The starting design is a nanobody that sits against the toxin CcdB from Burkholderiales, using CDR2, CDR3 and a few framework residues.

Target: MARFDVYANPGKHATTTPYLLNVQSDLLDDLGSCVVIPLRRLSDFPNVKLSAHLTPVFEINGENYLLETPKLGAVPRRVLKHAVASLTHEHAKITAALDFLFHGY

Starting design: QVQLVESGGGMVQPGGSLRLSCAASGFNFSNEAMSWVRRAPGKGPEWVSTIFPIFDITSYADSVKGRFTISRDNAKNTLYLQMNSLKPEDTALYYCATENFFTPDDYDHWGQGTQVTVSS

Co-folded model of the target and the binder:
Amino acid sequence: MARFDVYANPGKHATTTPYLLNVQSDLLDDLGSCVVIPLRRLSDFPNVKLSAHLTPVFEINGENYLLETPKLGAVPRRVLKHAVASLTHEHAKITAALDFLFHGY
Amino acid sequence: QVQLVESGGGMVQPGGSLRLSCAASGFNFSNEAMSWVRRAPGKGPEWVSTIFPIFDITSYADSVKGRFTISRDNAKNTLYLQMNSLKPEDTALYYCATENFFTPDDYDHWGQGTQVTVSS
């Protein structure tokens, strides 16, 4: 498990929110929990005004997903099985979204 | 005091079914991450399944996915494990446990366990 790995959502809302993004630092890999952010299928929101800064959009397997940054939460690490993708190449946008959530700039 | 009491174990033939229950008290059950863990003779603990209200999580070990279903009844403070299509390798002492968010591969509280034996 590495920071910015993408996991299949093990929750019952996986049809609309199919992925969870690990945003916890790799330096904290000895915690039993992991902070994740849901990735929601963007096609379900064709006309919603989005904040590209707070809730950026990423492509995963040819489809676009909204990072729902304000919906972050901790889950037990063991419920996240095998990573299905990585957003490490988007680290700057993800980090900026987290900074905006907690600092407002 | 946290108390977890498992029940519903027994002997079944391969392909059979059992439903395990875990009666919980002494904590806020409806908000807690709860797991089933099993220990086969001479083996260490093996995680089976977890249920957690955040993100409505239900998660399963690969060895039981599709055969076992975790659920809970918050009104009765009871955790369940429905076990179908049982195999001899499912033979173990089954515990319910509360998850430890701070120490990996650990659990905060355990029950006493209930024995499941799958044999001809």

Numbering is sequential along each chain and follows no antibody scheme. The binder's Phe52, Phe55, Ile57 and Phe101 cover a nonpolar patch around the target's Val75, Pro76 and Val79. Beside it, the binder's Glu99 and Asp62 pair with target Arg78 and Lys81, respectively.

All structures and binding outcomes here are computed by structure prediction, not measured. Each step alters the template, meaning the best design so far, and is compared with it.

## Step 1: E99S

According to the structural model, E99S in CDR3 greatly decreases binding to the target. Glu99 lies against the target's Pro76 and forms a salt bridge with its Arg78. Serine is short and neutral, so losing that bridge is a likely cause, although the variant cannot be placed reliably. The template keeps Glu99.

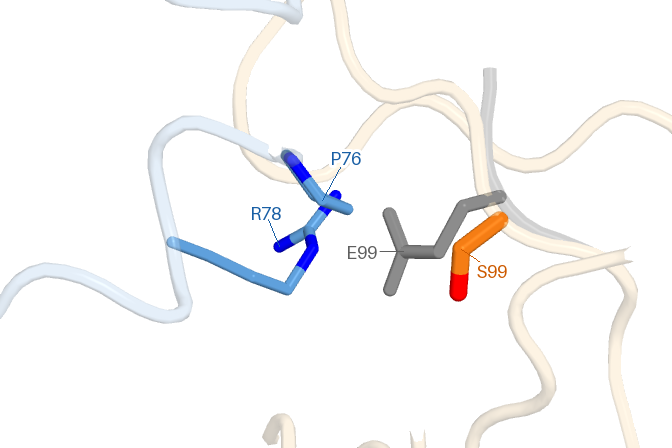
E99S, overlaid on the earlier pose near target Pro76 and Arg78, with the old side chain gray, the new one orange and target residues blue. The close-ups each come from a single predicted structure, whose polar contacts are dashed; the text counts only contacts that most of the models share.

## Step 2: D56G and F102Y

Put simply, D56G in CDR2 with F102Y in CDR3 is predicted to make this binder stick far less tightly. Asp56 hydrogen-bonds to the target's His13 and Lys12 backbone, while Phe102 bonds backbone to backbone with target Gly32. The variant has no dependable pose, so contacts cannot show which change matters. Both are dropped.

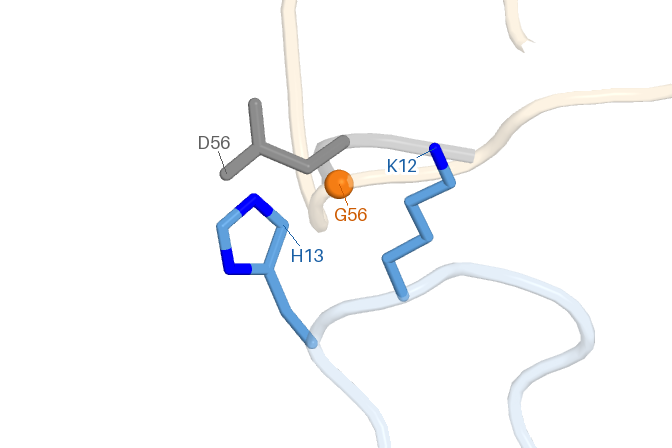
D56G beside target Lys12 and His13.

## Step 3: E99D and F102Y

Variant E99D with F102Y, modelled against the target: a large loss in affinity. Aspartate keeps the charge of Glu99 but is one carbon shorter and may reach target Arg78 poorly. That is only an inference, since the pose is uncertain and position 102 also gains a hydroxyl. Neither change is kept.

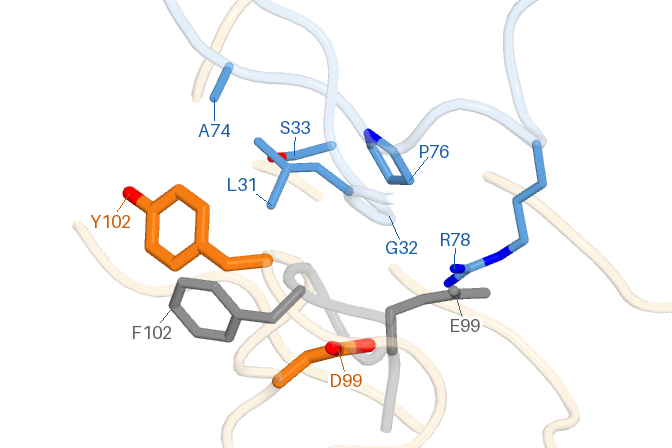
E99D and F102Y with target Leu31, Gly32, Pro76 and Arg78.

## Step 4: T50L and F101Y

According to the structural model, T50L in CDR2 with F101Y in CDR3 sharply decreases binding. Thr50 touches target Val79, and Phe101 rests on the target's Ser33 and Ala74 to Pro76. Both replacements are larger and could crowd this patch, but there is no trustworthy pose to check. The template stands.

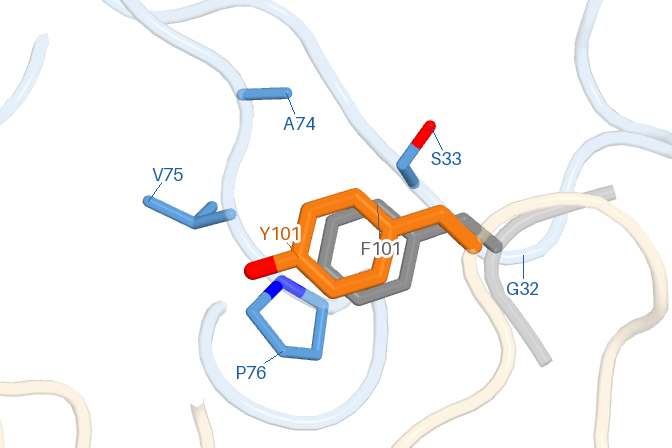
F101Y among target Gly32, Ser33, Ala74, Val75 and Pro76.

## Step 5: P104D

P104D in CDR3 is expected to make the binder stick much less tightly. Pro104 lies along the target's Asp30, Leu31 and Gly32, whereas the variant finds no convincing position. Putting a negative charge near Asp30 plausibly causes repulsion, and the change is discarded.

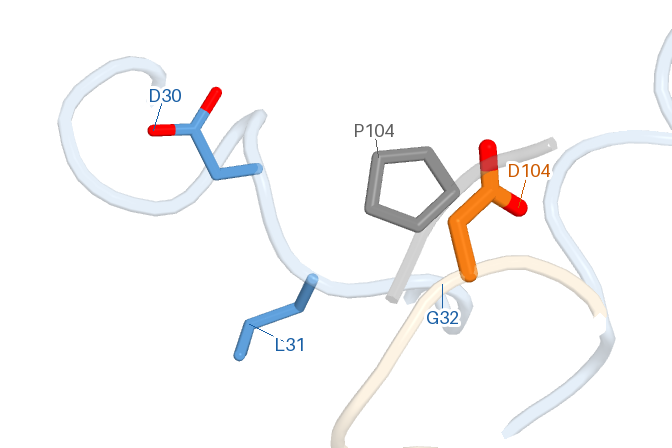
P104D next to target Asp30, Leu31 and Gly32.

## Step 6: E99L and Y107E

Variant E99L with Y107E, both in CDR3: a large predicted loss in affinity. Glu99 and Tyr107 hold target Arg78 through a salt bridge and a hydrogen bond. A leucine side chain can form neither, and the new glutamate apparently does not compensate, though the pose is unresolved. Both original residues stay.

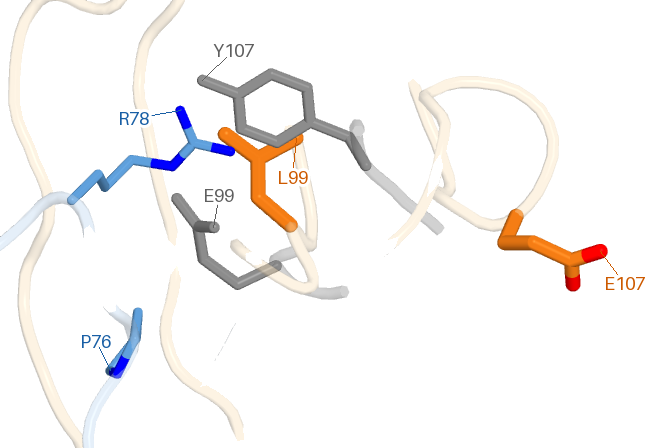
E99L and Y107E, overlaid on the earlier pose, with target Pro76 and Arg78.

## Step 7: T50Y and T58M

In the structural model, T50Y with T58M in CDR2 strongly decreases binding. Thr58 meets target Pro10 through its backbone, while Thr50 sits against target Val79, where a tyrosine may be too bulky. The variant docks without confidence and the two effects cannot be separated. Neither change carries forward.

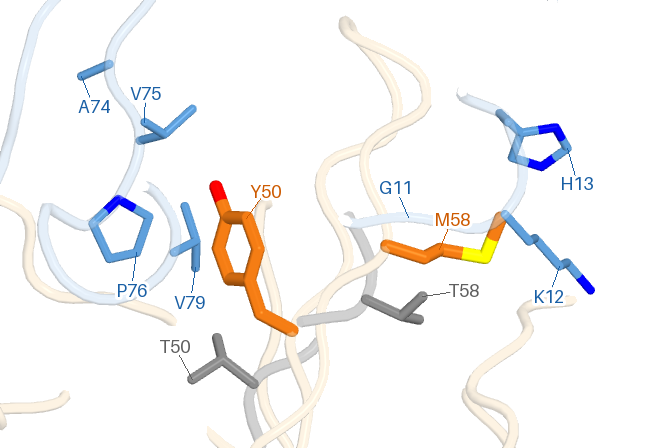
T50Y and T58M with target Gly11 to His13, Ala74 to Pro76, and Val79.

## Step 8: T58I and P104K

Put simply, T58I in CDR2 with P104K in CDR3 is predicted to make this binder stick more tightly. Ile58 keeps the backbone bond to target Pro10. Lys104 gives up proline's contacts with target Leu31 and Gly32, but stays against Asp30 and gains a backbone hydrogen bond to it. A positive charge may suit this acidic loop, though either change could contribute. Both enter the template.

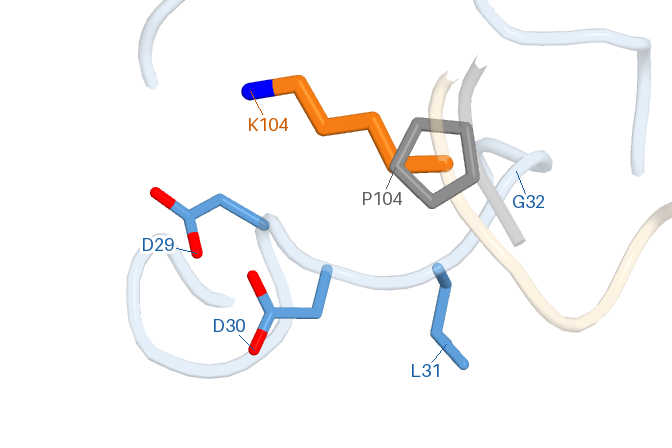
P104K beside target Asp29, Asp30, Leu31 and Gly32.

## Step 9: T103K

Variant T103K in CDR3, modelled against the target: a gain in affinity. Threonine and lysine alike only graze the target's Asp30, Leu31 and Gly32, so direct contacts do not explain the result. Longer-range attraction to the acidic loop is one possibility. Lys103 joins the template.

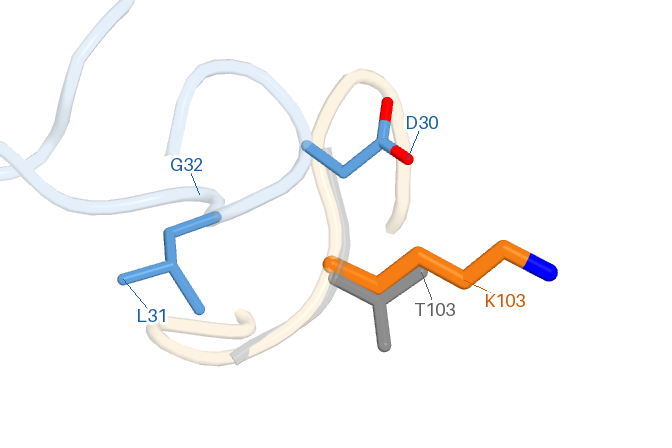
T103K near target Asp30, Leu31 and Gly32.

## Step 10: I54L and D56G

According to the structural model, I54L with D56G in CDR2 increases binding. Ile54 only brushes target Ala74, whereas Leu54 settles on Gly73, a contact the binder's Phe55 gives up. Gly56 loses aspartate's contacts with target Lys12 but bonds to His13 through its backbone. Both changes are kept. D56G also appears in step 2, so its effect may depend on the residues that accompany it.

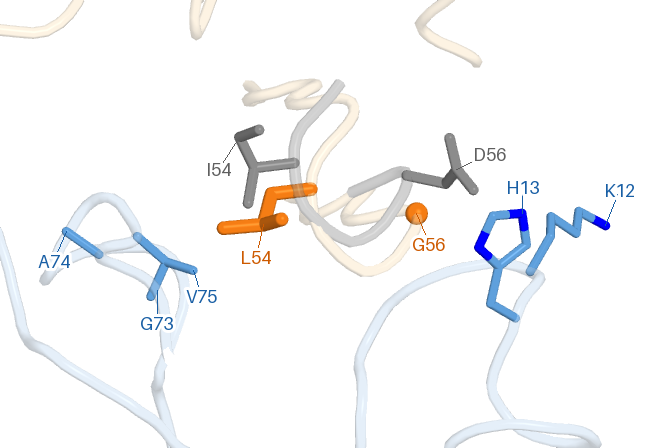
I54L and D56G with target Lys12, His13 and Gly73 to Val75.

## Step 11: I57L and D106G

I57L in CDR2 with D106G in CDR3 is expected to make the binder stick less tightly. Leu57 still touches target Pro10 and Val75 but loses Val79, suggesting that isoleucine's branching fits better. Gly106 preserves the backbone bond to target Arg78 yet may loosen the loop, and the binder's Lys104 loses a contact that it has with target Arg77 in the template. Neither change is adopted.

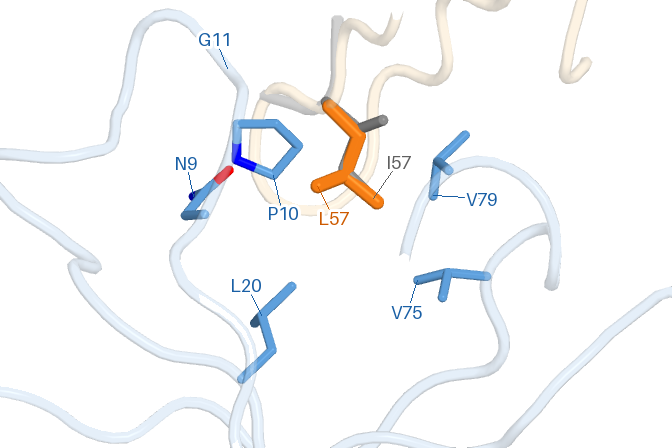
I57L among target Pro10, Leu20, Val75 and Val79.

## Step 12: S59N and F102I

Variant S59N in CDR2 with F102I in CDR3: a computed loss in affinity. In the current template, Ser59 rests against target Pro10 and Val79, and Asn59 trades the Val79 packing for a hydrogen bond to its backbone. Ile102 gains a backbone bond to target Gly32, which Phe102 now hardly reaches. These added bonds leave the loss unexplained, and the template is unchanged.

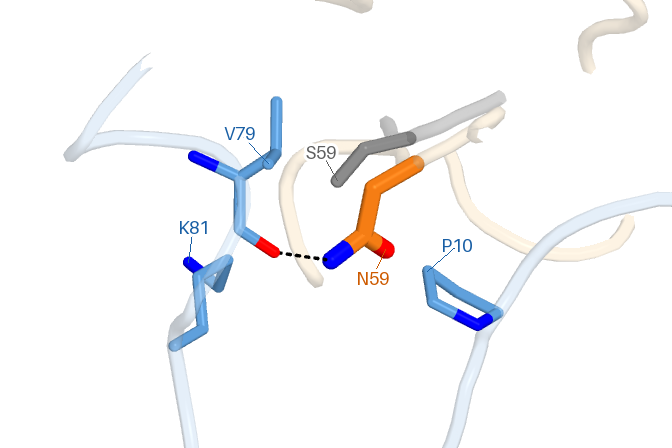
S59N with target Pro10, Val79 and Lys81.

## Step 13: K104P and Y107F

According to the structural model, K104P with Y107F in CDR3 decreases binding. Proline regains the target's Leu31 and Gly32 but loses Arg77 and, lacking an amide hydrogen, cannot donate a backbone bond; the one to Asp30 disappears. Phe107 stays against target Arg78 without tyrosine's hydrogen bond. Either change could be responsible on this evidence, and both are set aside.

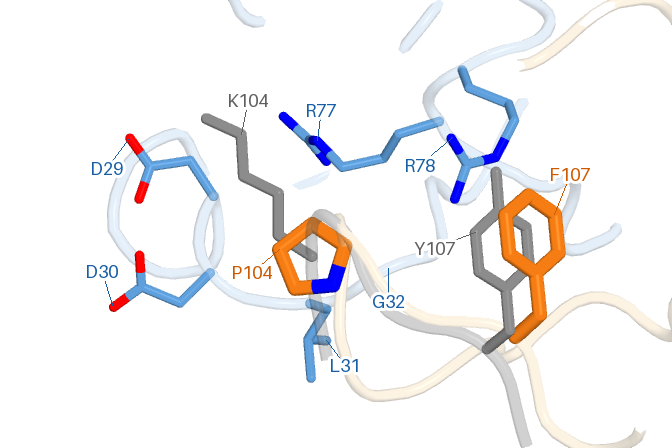
K104P and Y107F with target Asp29 to Gly32, Arg77 and Arg78.

## Step 14: S59T

Put simply, S59T in CDR2 is predicted to make this binder stick less tightly. Threonine touches the same target residues as serine, Pro10 and Val79, so the contacts offer no reason. Together with step 12, this suggests limited room for a larger side chain. Ser59 stays.

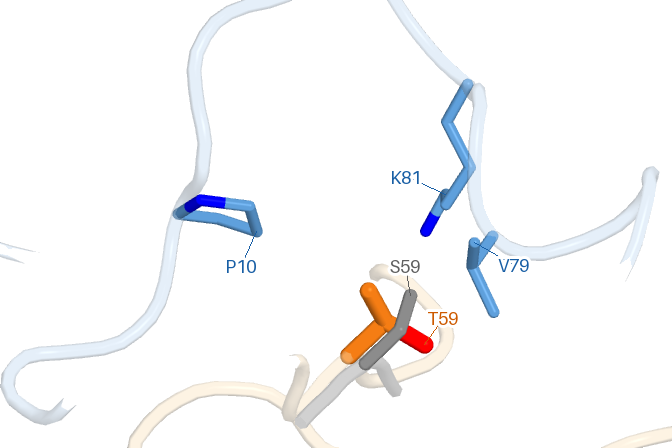
S59T with target Pro10, Val79 and Lys81.

## Step 15: F102Y

Variant F102Y in CDR3, modelled against the target: essentially no change in affinity. Either ring only skims the target's Asp30 to Gly32, so the hydroxyl probably has little to do. This argues against F102Y alone explaining steps 2 and 3, although the template differs there. Phe102 is retained.

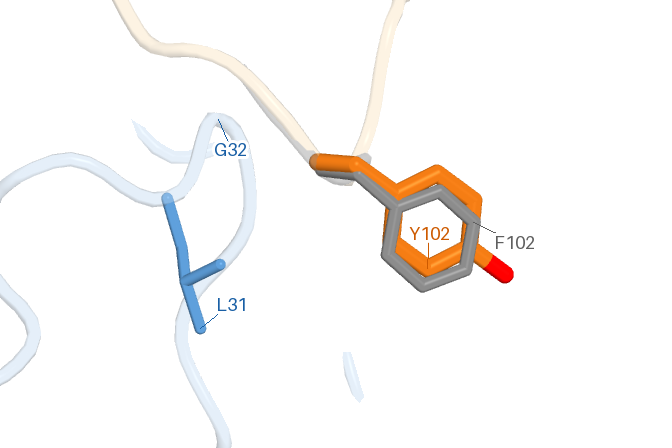
F102Y near target Leu31 and Gly32.

## Step 16: Y107F

According to the structural model, Y107F in CDR3 leaves binding about the same. The hydrogen bond to target Arg78 goes while the ring contact remains, so the hydroxyl seems dispensable. That points to K104P as the likelier cause of the loss in step 13. The template keeps Tyr107.

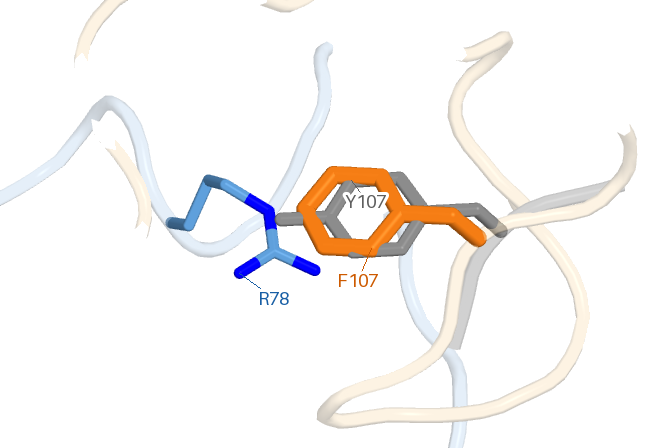
Y107F against target Arg78.

## The resulting design

The best design is the template from step 10, carrying I54L, D56G, T58I, T103K and P104K. It is predicted to bind far better than the starting design, with a confidently modelled interface.

Final design: QVQLVESGGGMVQPGGSLRLSCAASGFNFSNEAMSWVRRAPGKGPEWVSTIFPLFGIISYADSVKGRFTISRDNAKNTLYLQMNSLKPEDTALYYCATENFFKKDDYDHWGQGTQVTVSS

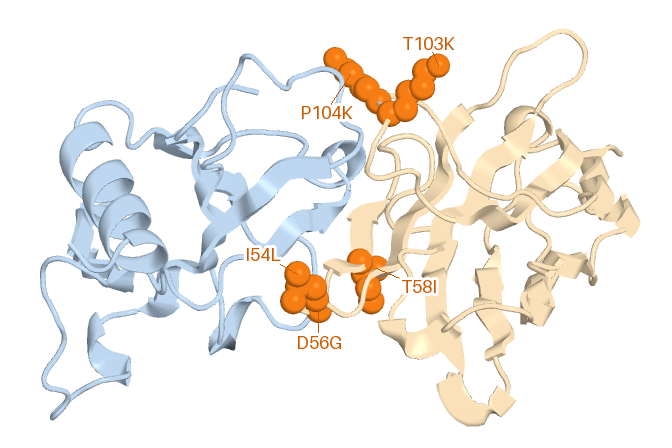
The whole final complex, with the target pale blue, the binder pale orange and side chains that differ from the start as orange spheres.

The predictions favor a binder that covers the target's nonpolar stretch from Gly73 to Pro76, plus Val79, with aromatic and aliphatic side chains: here Phe52, Leu54, Phe55, Ile57 and Phe101. Around that core, they favor complementary charge. Glutamate at binder position 99 meets target Arg78, alongside an aromatic ring at 107, and lysines at 103 and 104 lie near the acidic loop containing target Asp30. The binder's Asp62 also pairs with target Lys81, though no step tests it. Binder positions 102 and 107 each accept phenylalanine or tyrosine in the final design.

On the binder, the predictions argue against shortening or neutralizing Glu99, placing an acid at 104, or enlarging Ser59. Bulky residues at 50, leucine at 57 and tyrosine at 101 also look unfavorable, but that evidence comes only from paired changes.